User: The target is bacterial excinuclease ABC subunit C, a DNA repair protein, or possibly one domain of it.

Target sequence: MEFTVYILYSFKTDKYYIGHTGNMDDRLMRHNGGRSTATKSGVPWLLKYTEKYASKTDAYRREMEIKAWKSRKMIESLIFKHSSAGSEHPDH

Starting minibinder, 88 residues: SEKEREILEEMIKAVKETIEAMKKKWGNTDTVKEVEEKLKKVKTSEEFREYLKEVIEIFKERDPKHYEYVKQAFTMLGKIFEKKLKNQ

Predicted complex (target, then binder):
């Protein structure tokens, strides 16, 4: 079973959201369907970054680490580094 | 149907909010103004689907710097619309 740590971006609110899930496609559509109070106001949410883990515990720990940065600049640097390696998610 | 009309109005509002975010981030350019004016003419679900495609193509041609963001955002808005219609 695979767990994904993800970063979403809302163009509407200009904010990032960090989470983890065992099913990235389902979770992205849940956020975009307005079913989560935390993200409802920012629809549409765009997937900007993912990291894959074999365990839920490791994914959760990484999510908490990224959240603990409390730094938009660090989040944007992480996204840019992923993009600059010729990734699937180019930066704007 | 009445439910379909409600979903359409909800989605038009979501597009309006996305356009306002474009203005805030990129300015109210001639391209953004054009897509805002075209939205005012959308009355049906089929017109809305065509509008979403048209916005993506307009940005591809006129503002390629922002094309990838518009493509992703308006593609997602299309997916949301179709899912809401299937779930009514």
């Amino acid at each position: 079973m695979e767990f994904t740590v993800y970063i979403l971006y809302s163009f509407k609110t200009d904010k990032y959201y960090i989470g983890h899930t065992g099913n990235m496609d389902d979770r992205l559509m849940r956020h975009n369907g307005g079913r989560s109070t935390a993200t409802k106001s920012g629809v549409p949410w765009l997937l900007k970054y993912t990291e894959k883990y074999a365990s839920k515990t490791d994914a959760y720990r990484r999510e908490m680490e990224i959240k603990a940065w409390k730094s938009r600049k660090m989040i944007e640097s992480l996204i840019f580094k992923h993009s600059s390696a010729g990734s699937e998610h180019p930066d704007h | 149907s009445e439910k379909e009309r409600e979903i359409l109005e909800e989605m038009i509002k979501a597009v309006k909010e996305t356009i306002e975010a474009m203005k805030k981030k990129w300015g109210n350019t001639d391209t953004v103004k054009e897509v805002e004016e075209k939205l005012k003419k959308v009355k049906t679900s089929e017109e809305f689907r065509e509008y979403l495609k048209e916005v993506i193509e307009i940005f591809k041609e006129r503002d390629p710097k922002h094309y990838e963001y518009v493509k992703q955002a308006f593609t997602m808005l299309g997916k949301i619309f179709e899912k809401k219609l299937k779930n009514q």

Where do they meet?

Advisor: The target's site spans strand residues Tyr9, Asp14, Leu46 and Lys48, loop residues Phe11, Lys12 and Val43 to Trp45, and helical residues Leu28, Met29, Asn32 and Gly33. The binder faces it with helices 1 and 4. All structures and outcomes here come from computation, not measurement.

User: Each step changes the best binder so far, the incumbent. In helix 4, Gln72 rests on target Leu46. What does glutamine 72 to glutamate do?

Advisor: It is about level by the score, so the start remains the incumbent. Glu72 keeps that contact and forms a salt bridge with target Lys48, which alone seems to add little.

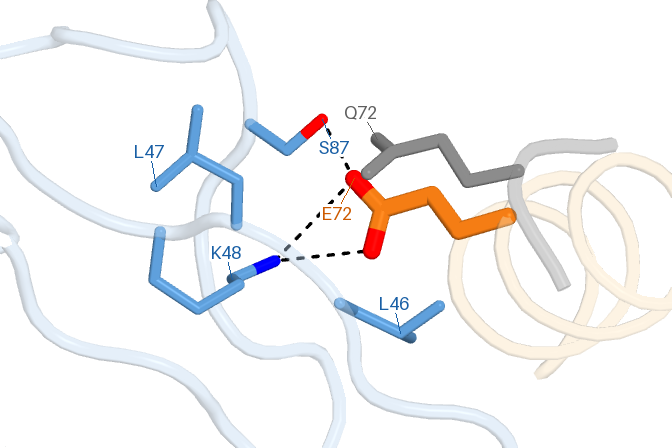
Glutamine 72 to glutamate near target Leu46 and Lys48, with the old side chain gray, the new orange and target residues blue. These views use one predicted model apiece and draw its polar contacts as dashes; only those that persist from model to model count as bonds in the text.

User: In helix 1, Glu17 forms a salt bridge with target Lys12. What about glutamate 17 to aspartate?

Advisor: The two roughly tie in silico, and Glu17 stays. The shorter acid still reaches Lys12, which probably explains the tolerance.

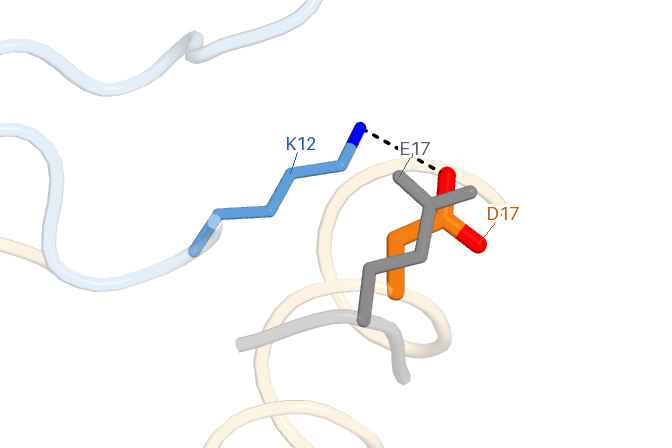
Glutamate 17 to aspartate beside target Lys12.

User: And leucine 77 to valine, where helix 4 meets target Pro44?

Advisor: It underperforms in silico. The binder cannot be placed reliably; perhaps valine is too short to cover the proline ring.

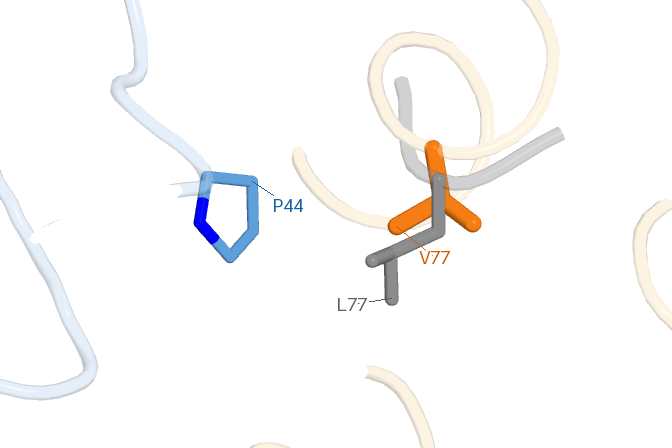
Leucine 77 to valine beside target Pro44.

User: Gln72 touches target Leu46, while Ala73 only grazes target Pro44 and Leu46. What if glutamine 72 to glutamate comes with alanine 73 to isoleucine?

Advisor: The pair is far superior by the score and becomes the incumbent. Glu72 bridges to target Lys48, Ile73 reaches target Phe11, and binder Met76 trades target Leu28 for Leu46. Since Glu72 alone made little difference, the larger hydrophobe at 73 probably drives the gain, possibly with Glu72's help.

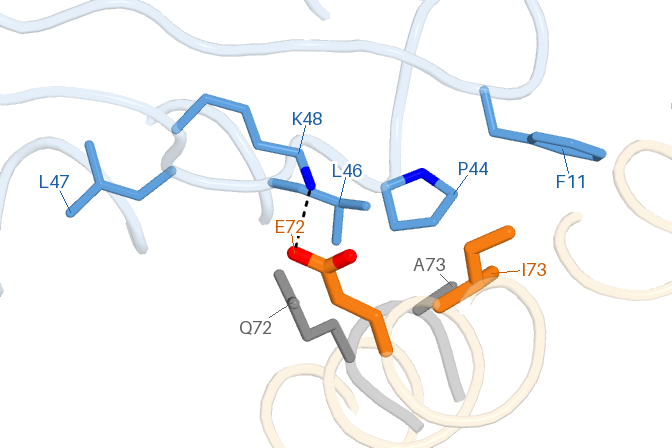
Glutamine 72 to glutamate and alanine 73 to isoleucine near target Phe11, Pro44, Leu46 and Lys48.

User: Lys65 has no lasting target contact, and Ile80 lies against target Asn32 and Pro44. How do lysine 65 to arginine and isoleucine 80 to proline fare?

Advisor: They are inferior by the score. Arg65 stays unengaged, while Pro80 meets target Met29, Asn32 and Gly33. Binder Tyr69 and Ile73 gain contacts, but proline may distort helix 4. Neither change is isolated.

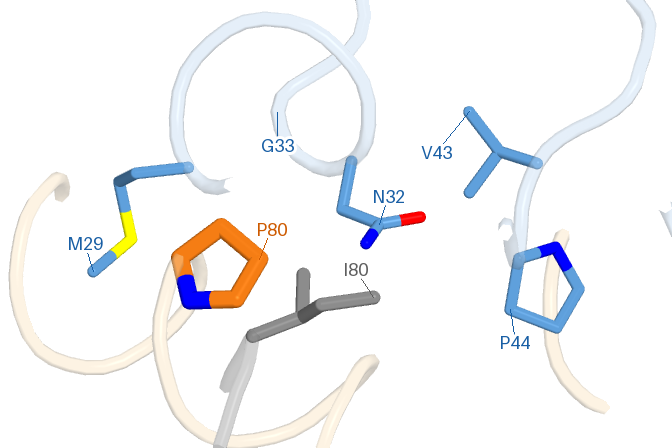
Isoleucine 80 to proline among target Met29, Asn32, Gly33 and Pro44.

User: What about lysine 65 to glutamate, at that unengaged position, with glutamate 72 to tyrosine, replacing the partner of target Leu46 and Lys48?

Advisor: This step underperforms heavily in silico. No dependable arrangement emerges, so contacts cannot explain it or separate the changes.

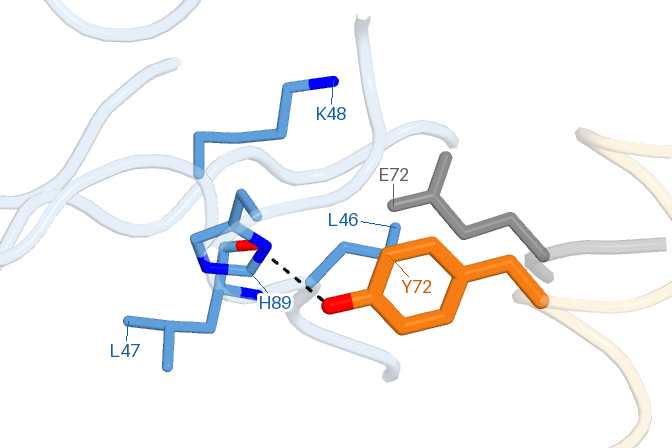
Glutamate 72 to tyrosine near target Leu46 and Lys48.

User: Ile80 touches target Asn32 and Pro44, and Lys84 hydrogen-bonds to the backbone of target Gly33. What of isoleucine 80 to leucine with lysine 84 to arginine?

Advisor: By the score, they are far inferior. Leu80 keeps only Asn32, and Arg84 finds no steady partner. Either loss could matter, although both changes look conservative.

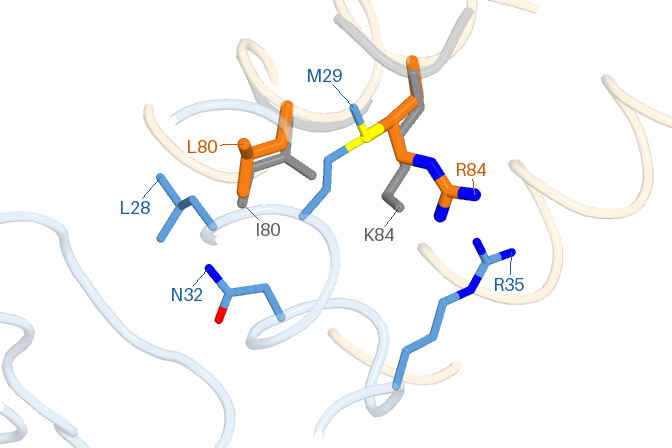
Isoleucine 80 to leucine and lysine 84 to arginine near target Met29 and Asn32, with the old binder laid onto the new pose.

User: And glutamate 72 to leucine, again at the contact with target Leu46 and Lys48?

Advisor: It underperforms the incumbent in silico. Leu72 still touches Leu46, but the salt bridge goes, and binder Met76 slips off Leu46. Given glutamine's earlier tie with glutamate, this spot may prefer a polar side chain.

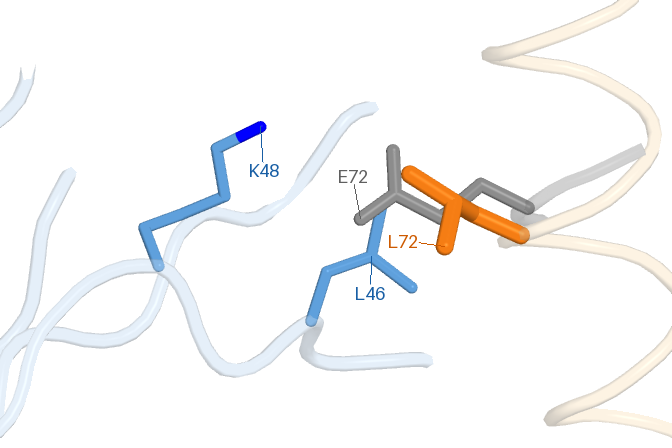
Glutamate 72 to leucine beside target Leu46 and Lys48.

User: Met76 sits among target Met29, Asn32 and Leu46. What does methionine 76 to leucine do?

Advisor: The variant is far inferior by the score. Leu76 touches target Asn32 and Pro44, losing Met29 and Leu46. A branched side chain may lack methionine's flexible reach.

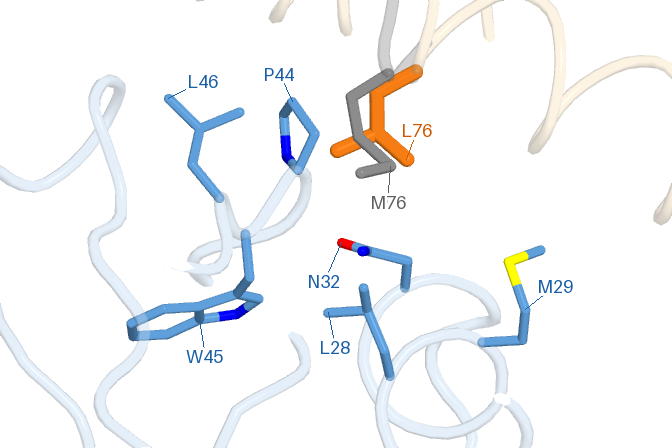
Methionine 76 to leucine among target Met29, Asn32, Pro44 and Leu46.

User: How about glutamate 17 to proline, at the salt bridge with target Lys12?

Advisor: In silico, it underperforms by a wide margin. Pro17 touches Lys12 but cannot pair with its charge, and, lacking a backbone amide hydrogen, probably disrupts helix 1.

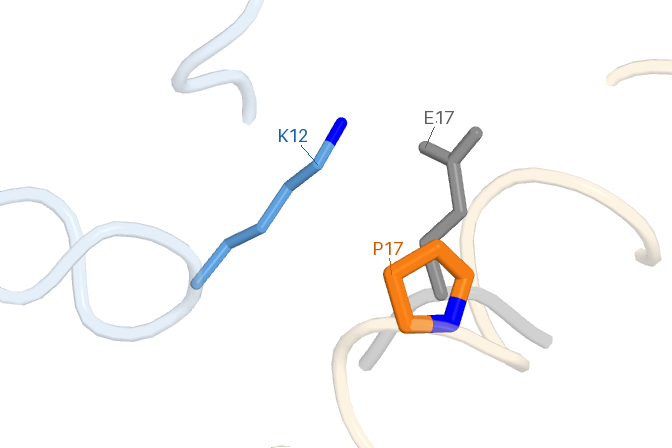
Glutamate 17 to proline beside target Lys12.

User: Ala21 and Lys25 both touch target Phe11, and Lys25 pairs with target Asp14. What follows from alanine 21 to isoleucine with lysine 25 to phenylalanine?

Advisor: The result is far inferior by the score, with no trustworthy placement of the binder. Crowding around Phe11 or removing Asp14's partner could be responsible.

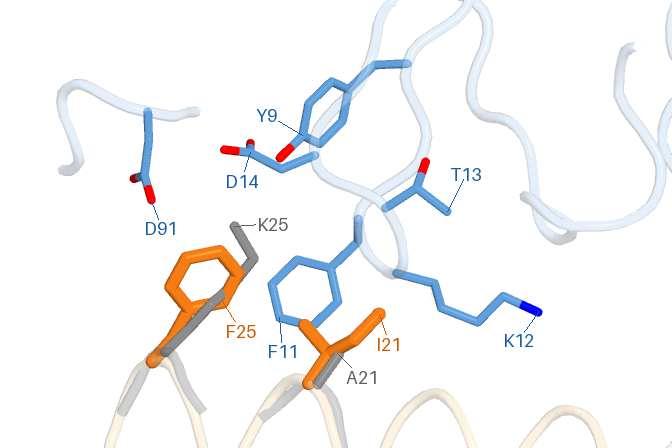
Alanine 21 to isoleucine and lysine 25 to phenylalanine near target Phe11 and Asp14, with the variant laid onto the earlier design's pose.

User: Near the end of helix 4, Lys83 touches target Met29. What about lysine 83 to tyrosine?

Advisor: It outperforms the incumbent in silico and is carried forward with Glu72 and Ile73. Tyr83 covers target Gly33 as well as Met29. Glycine leaves the helix surface open, which plausibly suits a flat ring.

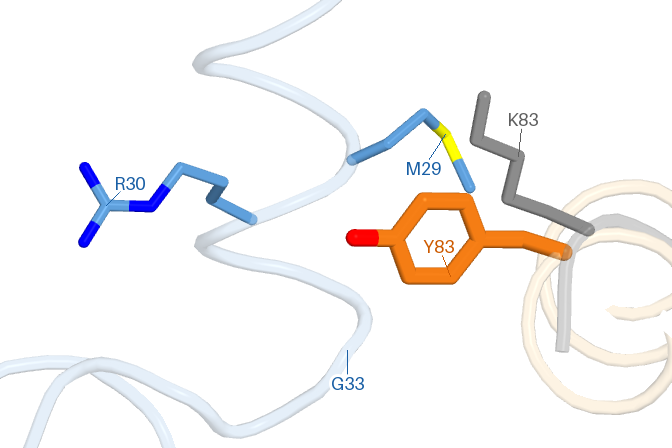
Lysine 83 to tyrosine near target Met29 and Gly33.

User: And isoleucine 80 to valine, against target Asn32 and Pro44?

Advisor: That is inferior by the score. Val80 keeps Asn32 but loses Pro44, although binder Lys84 gains packing against target Gly33. Proline and leucine also lose Pro44, suggesting that isoleucine's shape matters.

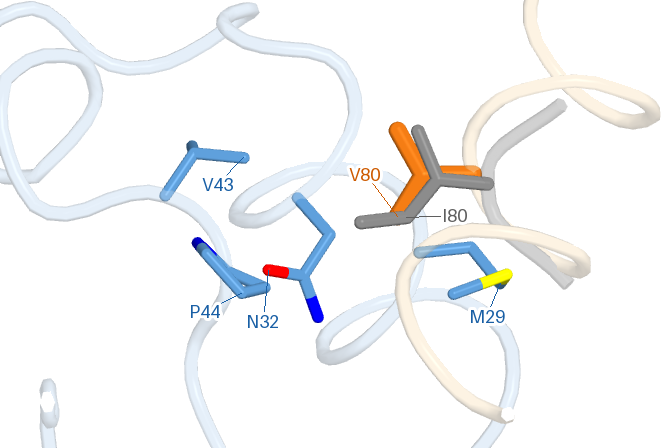
Isoleucine 80 to valine near target Asn32 and Pro44.

User: Ala21 lies against target Phe11. How does alanine 21 to aspartate fare?

Advisor: It underperforms sharply in silico. Asp21 touches target Phe11 and Lys12, but binder Met22 leaves Phe11, and binder Lys25 swaps its bridge to target Asp14 for a hydrogen bond to Phe11's backbone. A charge beside the ring seems to unsettle the whole patch.

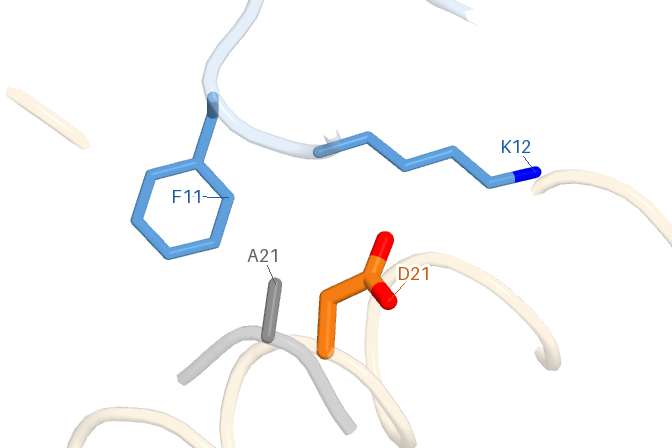
Alanine 21 to aspartate beside target Phe11 and Lys12.

User: Met22 touches target Phe11, and Tyr83 covers target Met29 and Gly33. What of methionine 22 to valine with tyrosine 83 to glutamine?

Advisor: Together they are inferior by the score. Val22 still meets Phe11, while Gln83 keeps only Met29. Either smaller side chain may bury less surface.

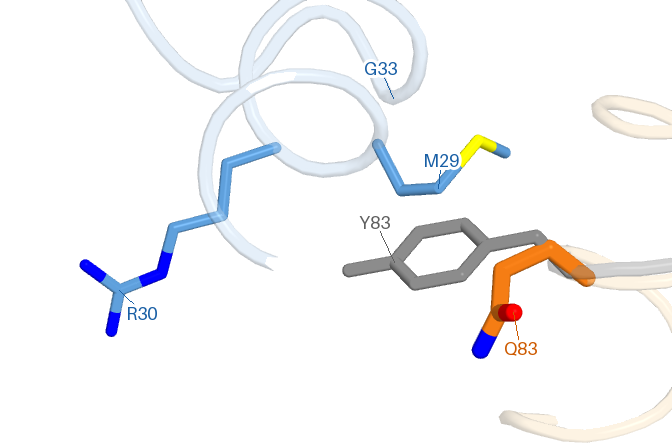
Tyrosine 83 to glutamine near target Met29 and Gly33.

User: In this incumbent, Met76 contacts target Asn32 and Leu46. What about methionine 76 to arginine?

Advisor: It greatly underperforms in silico. Arg76 touches target Leu28 and Leu46 but loses Asn32. Arginine has length, but its charge is probably costly between leucines.

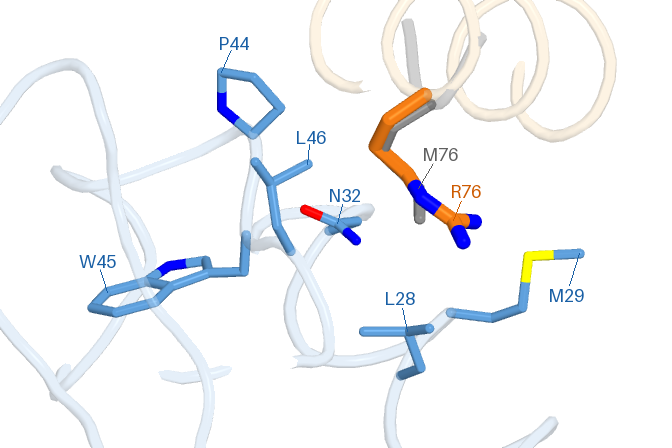
Methionine 76 to arginine among target Leu28, Asn32 and Leu46.

User: And methionine 22 to aspartate, where it rests on target Phe11?

Advisor: This change is far inferior by the score. Asp22 keeps the contact, and binder Tyr69 also reaches Phe11, so contacts alone don't explain it. Stripping water from a carboxylate beside a nonpolar ring may be the cost.

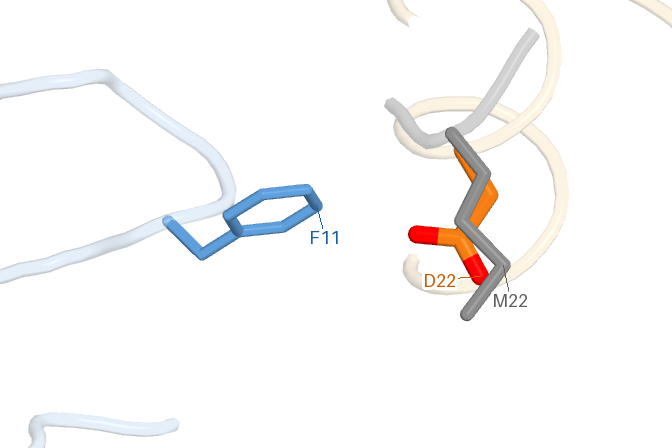
Methionine 22 to aspartate beside target Phe11.

User: In the incumbent's helix 4, Tyr69 only brushes target Pro90. What does tyrosine 69 to methionine do?

Advisor: The variant is superior by the score and becomes the incumbent. Met69 settles against target Tyr9 and Phe11. Tyrosine reaches them in some models, including the start, but flexible methionine may fit them more readily.

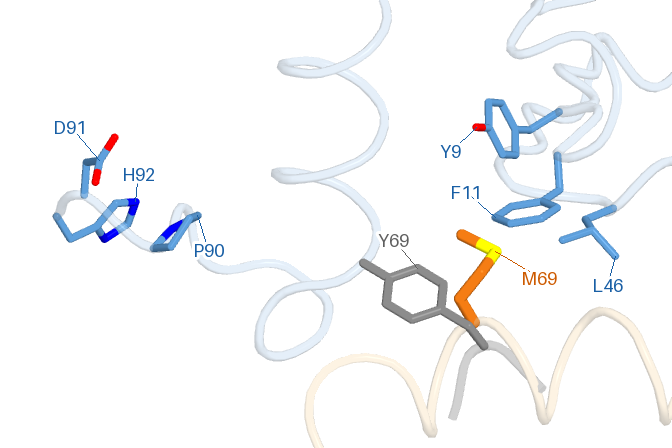
Tyrosine 69 to methionine near target Tyr9, Phe11 and Pro90.

User: How about leucine 77 to tyrosine, at the contact with target Pro44?

Advisor: It comes out about even in silico, so Leu77 stays. Tyr77 also lies on Pro44. Taken with valine's result, this suggests that sufficient size matters more than exact shape.

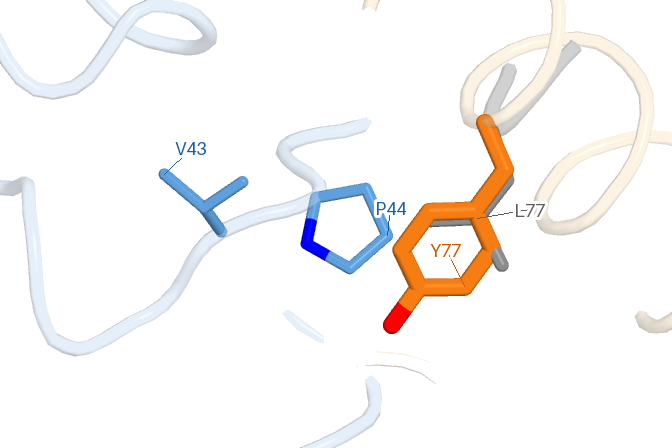
Leucine 77 to tyrosine near target Val43 and Pro44.

User: Which design is best overall?

Advisor: The one combining tyrosine 69 to methionine, glutamine 72 to glutamate, alanine 73 to isoleucine and lysine 83 to tyrosine. It far outperforms the start in silico, and its interface is predicted with confidence.

Final sequence: SEKEREILEEMIKAVKETIEAMKKKWGNTDTVKEVEEKLKKVKTSEEFREYLKEVIEIFKERDPKHYEMVKEIFTMLGKIFEYKLKNQ

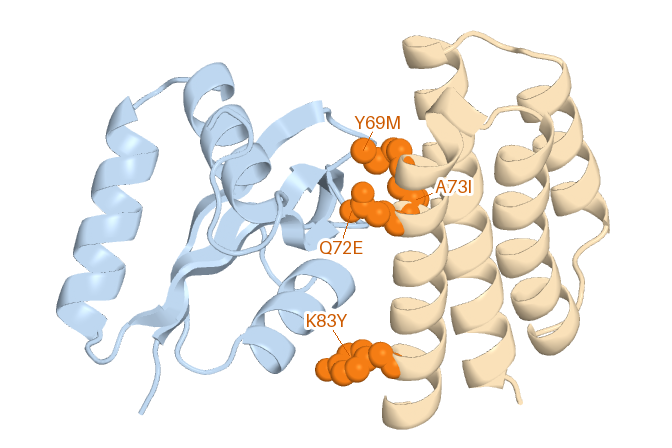
The whole final complex, with the target pale blue, the binder pale orange and side chains that differ from the start as orange spheres.

User: What does this target want from a binder?

Advisor: The predictions favor nonpolar packing around target Phe11, supplied by the binder's small Ala21 and larger Met22, Trp26, Met69 and Ile73. Complementary charges flank it: an acid at 17 for target Lys12, Lys25 for target Asp14, and a polar residue such as Glu72 near target Lys48.

Further along helix 4, they favor flexible, uncharged Met76 between target Asn32 and Leu46, leucine or tyrosine at 77 and isoleucine at 80 over target Pro44, and tyrosine at 83 against target Met29.

They disfavor acids at binder positions 21 and 22, leucine at 72, leucine or arginine at 76, shortening 77 or 80 to valine, and proline within the contacting helices.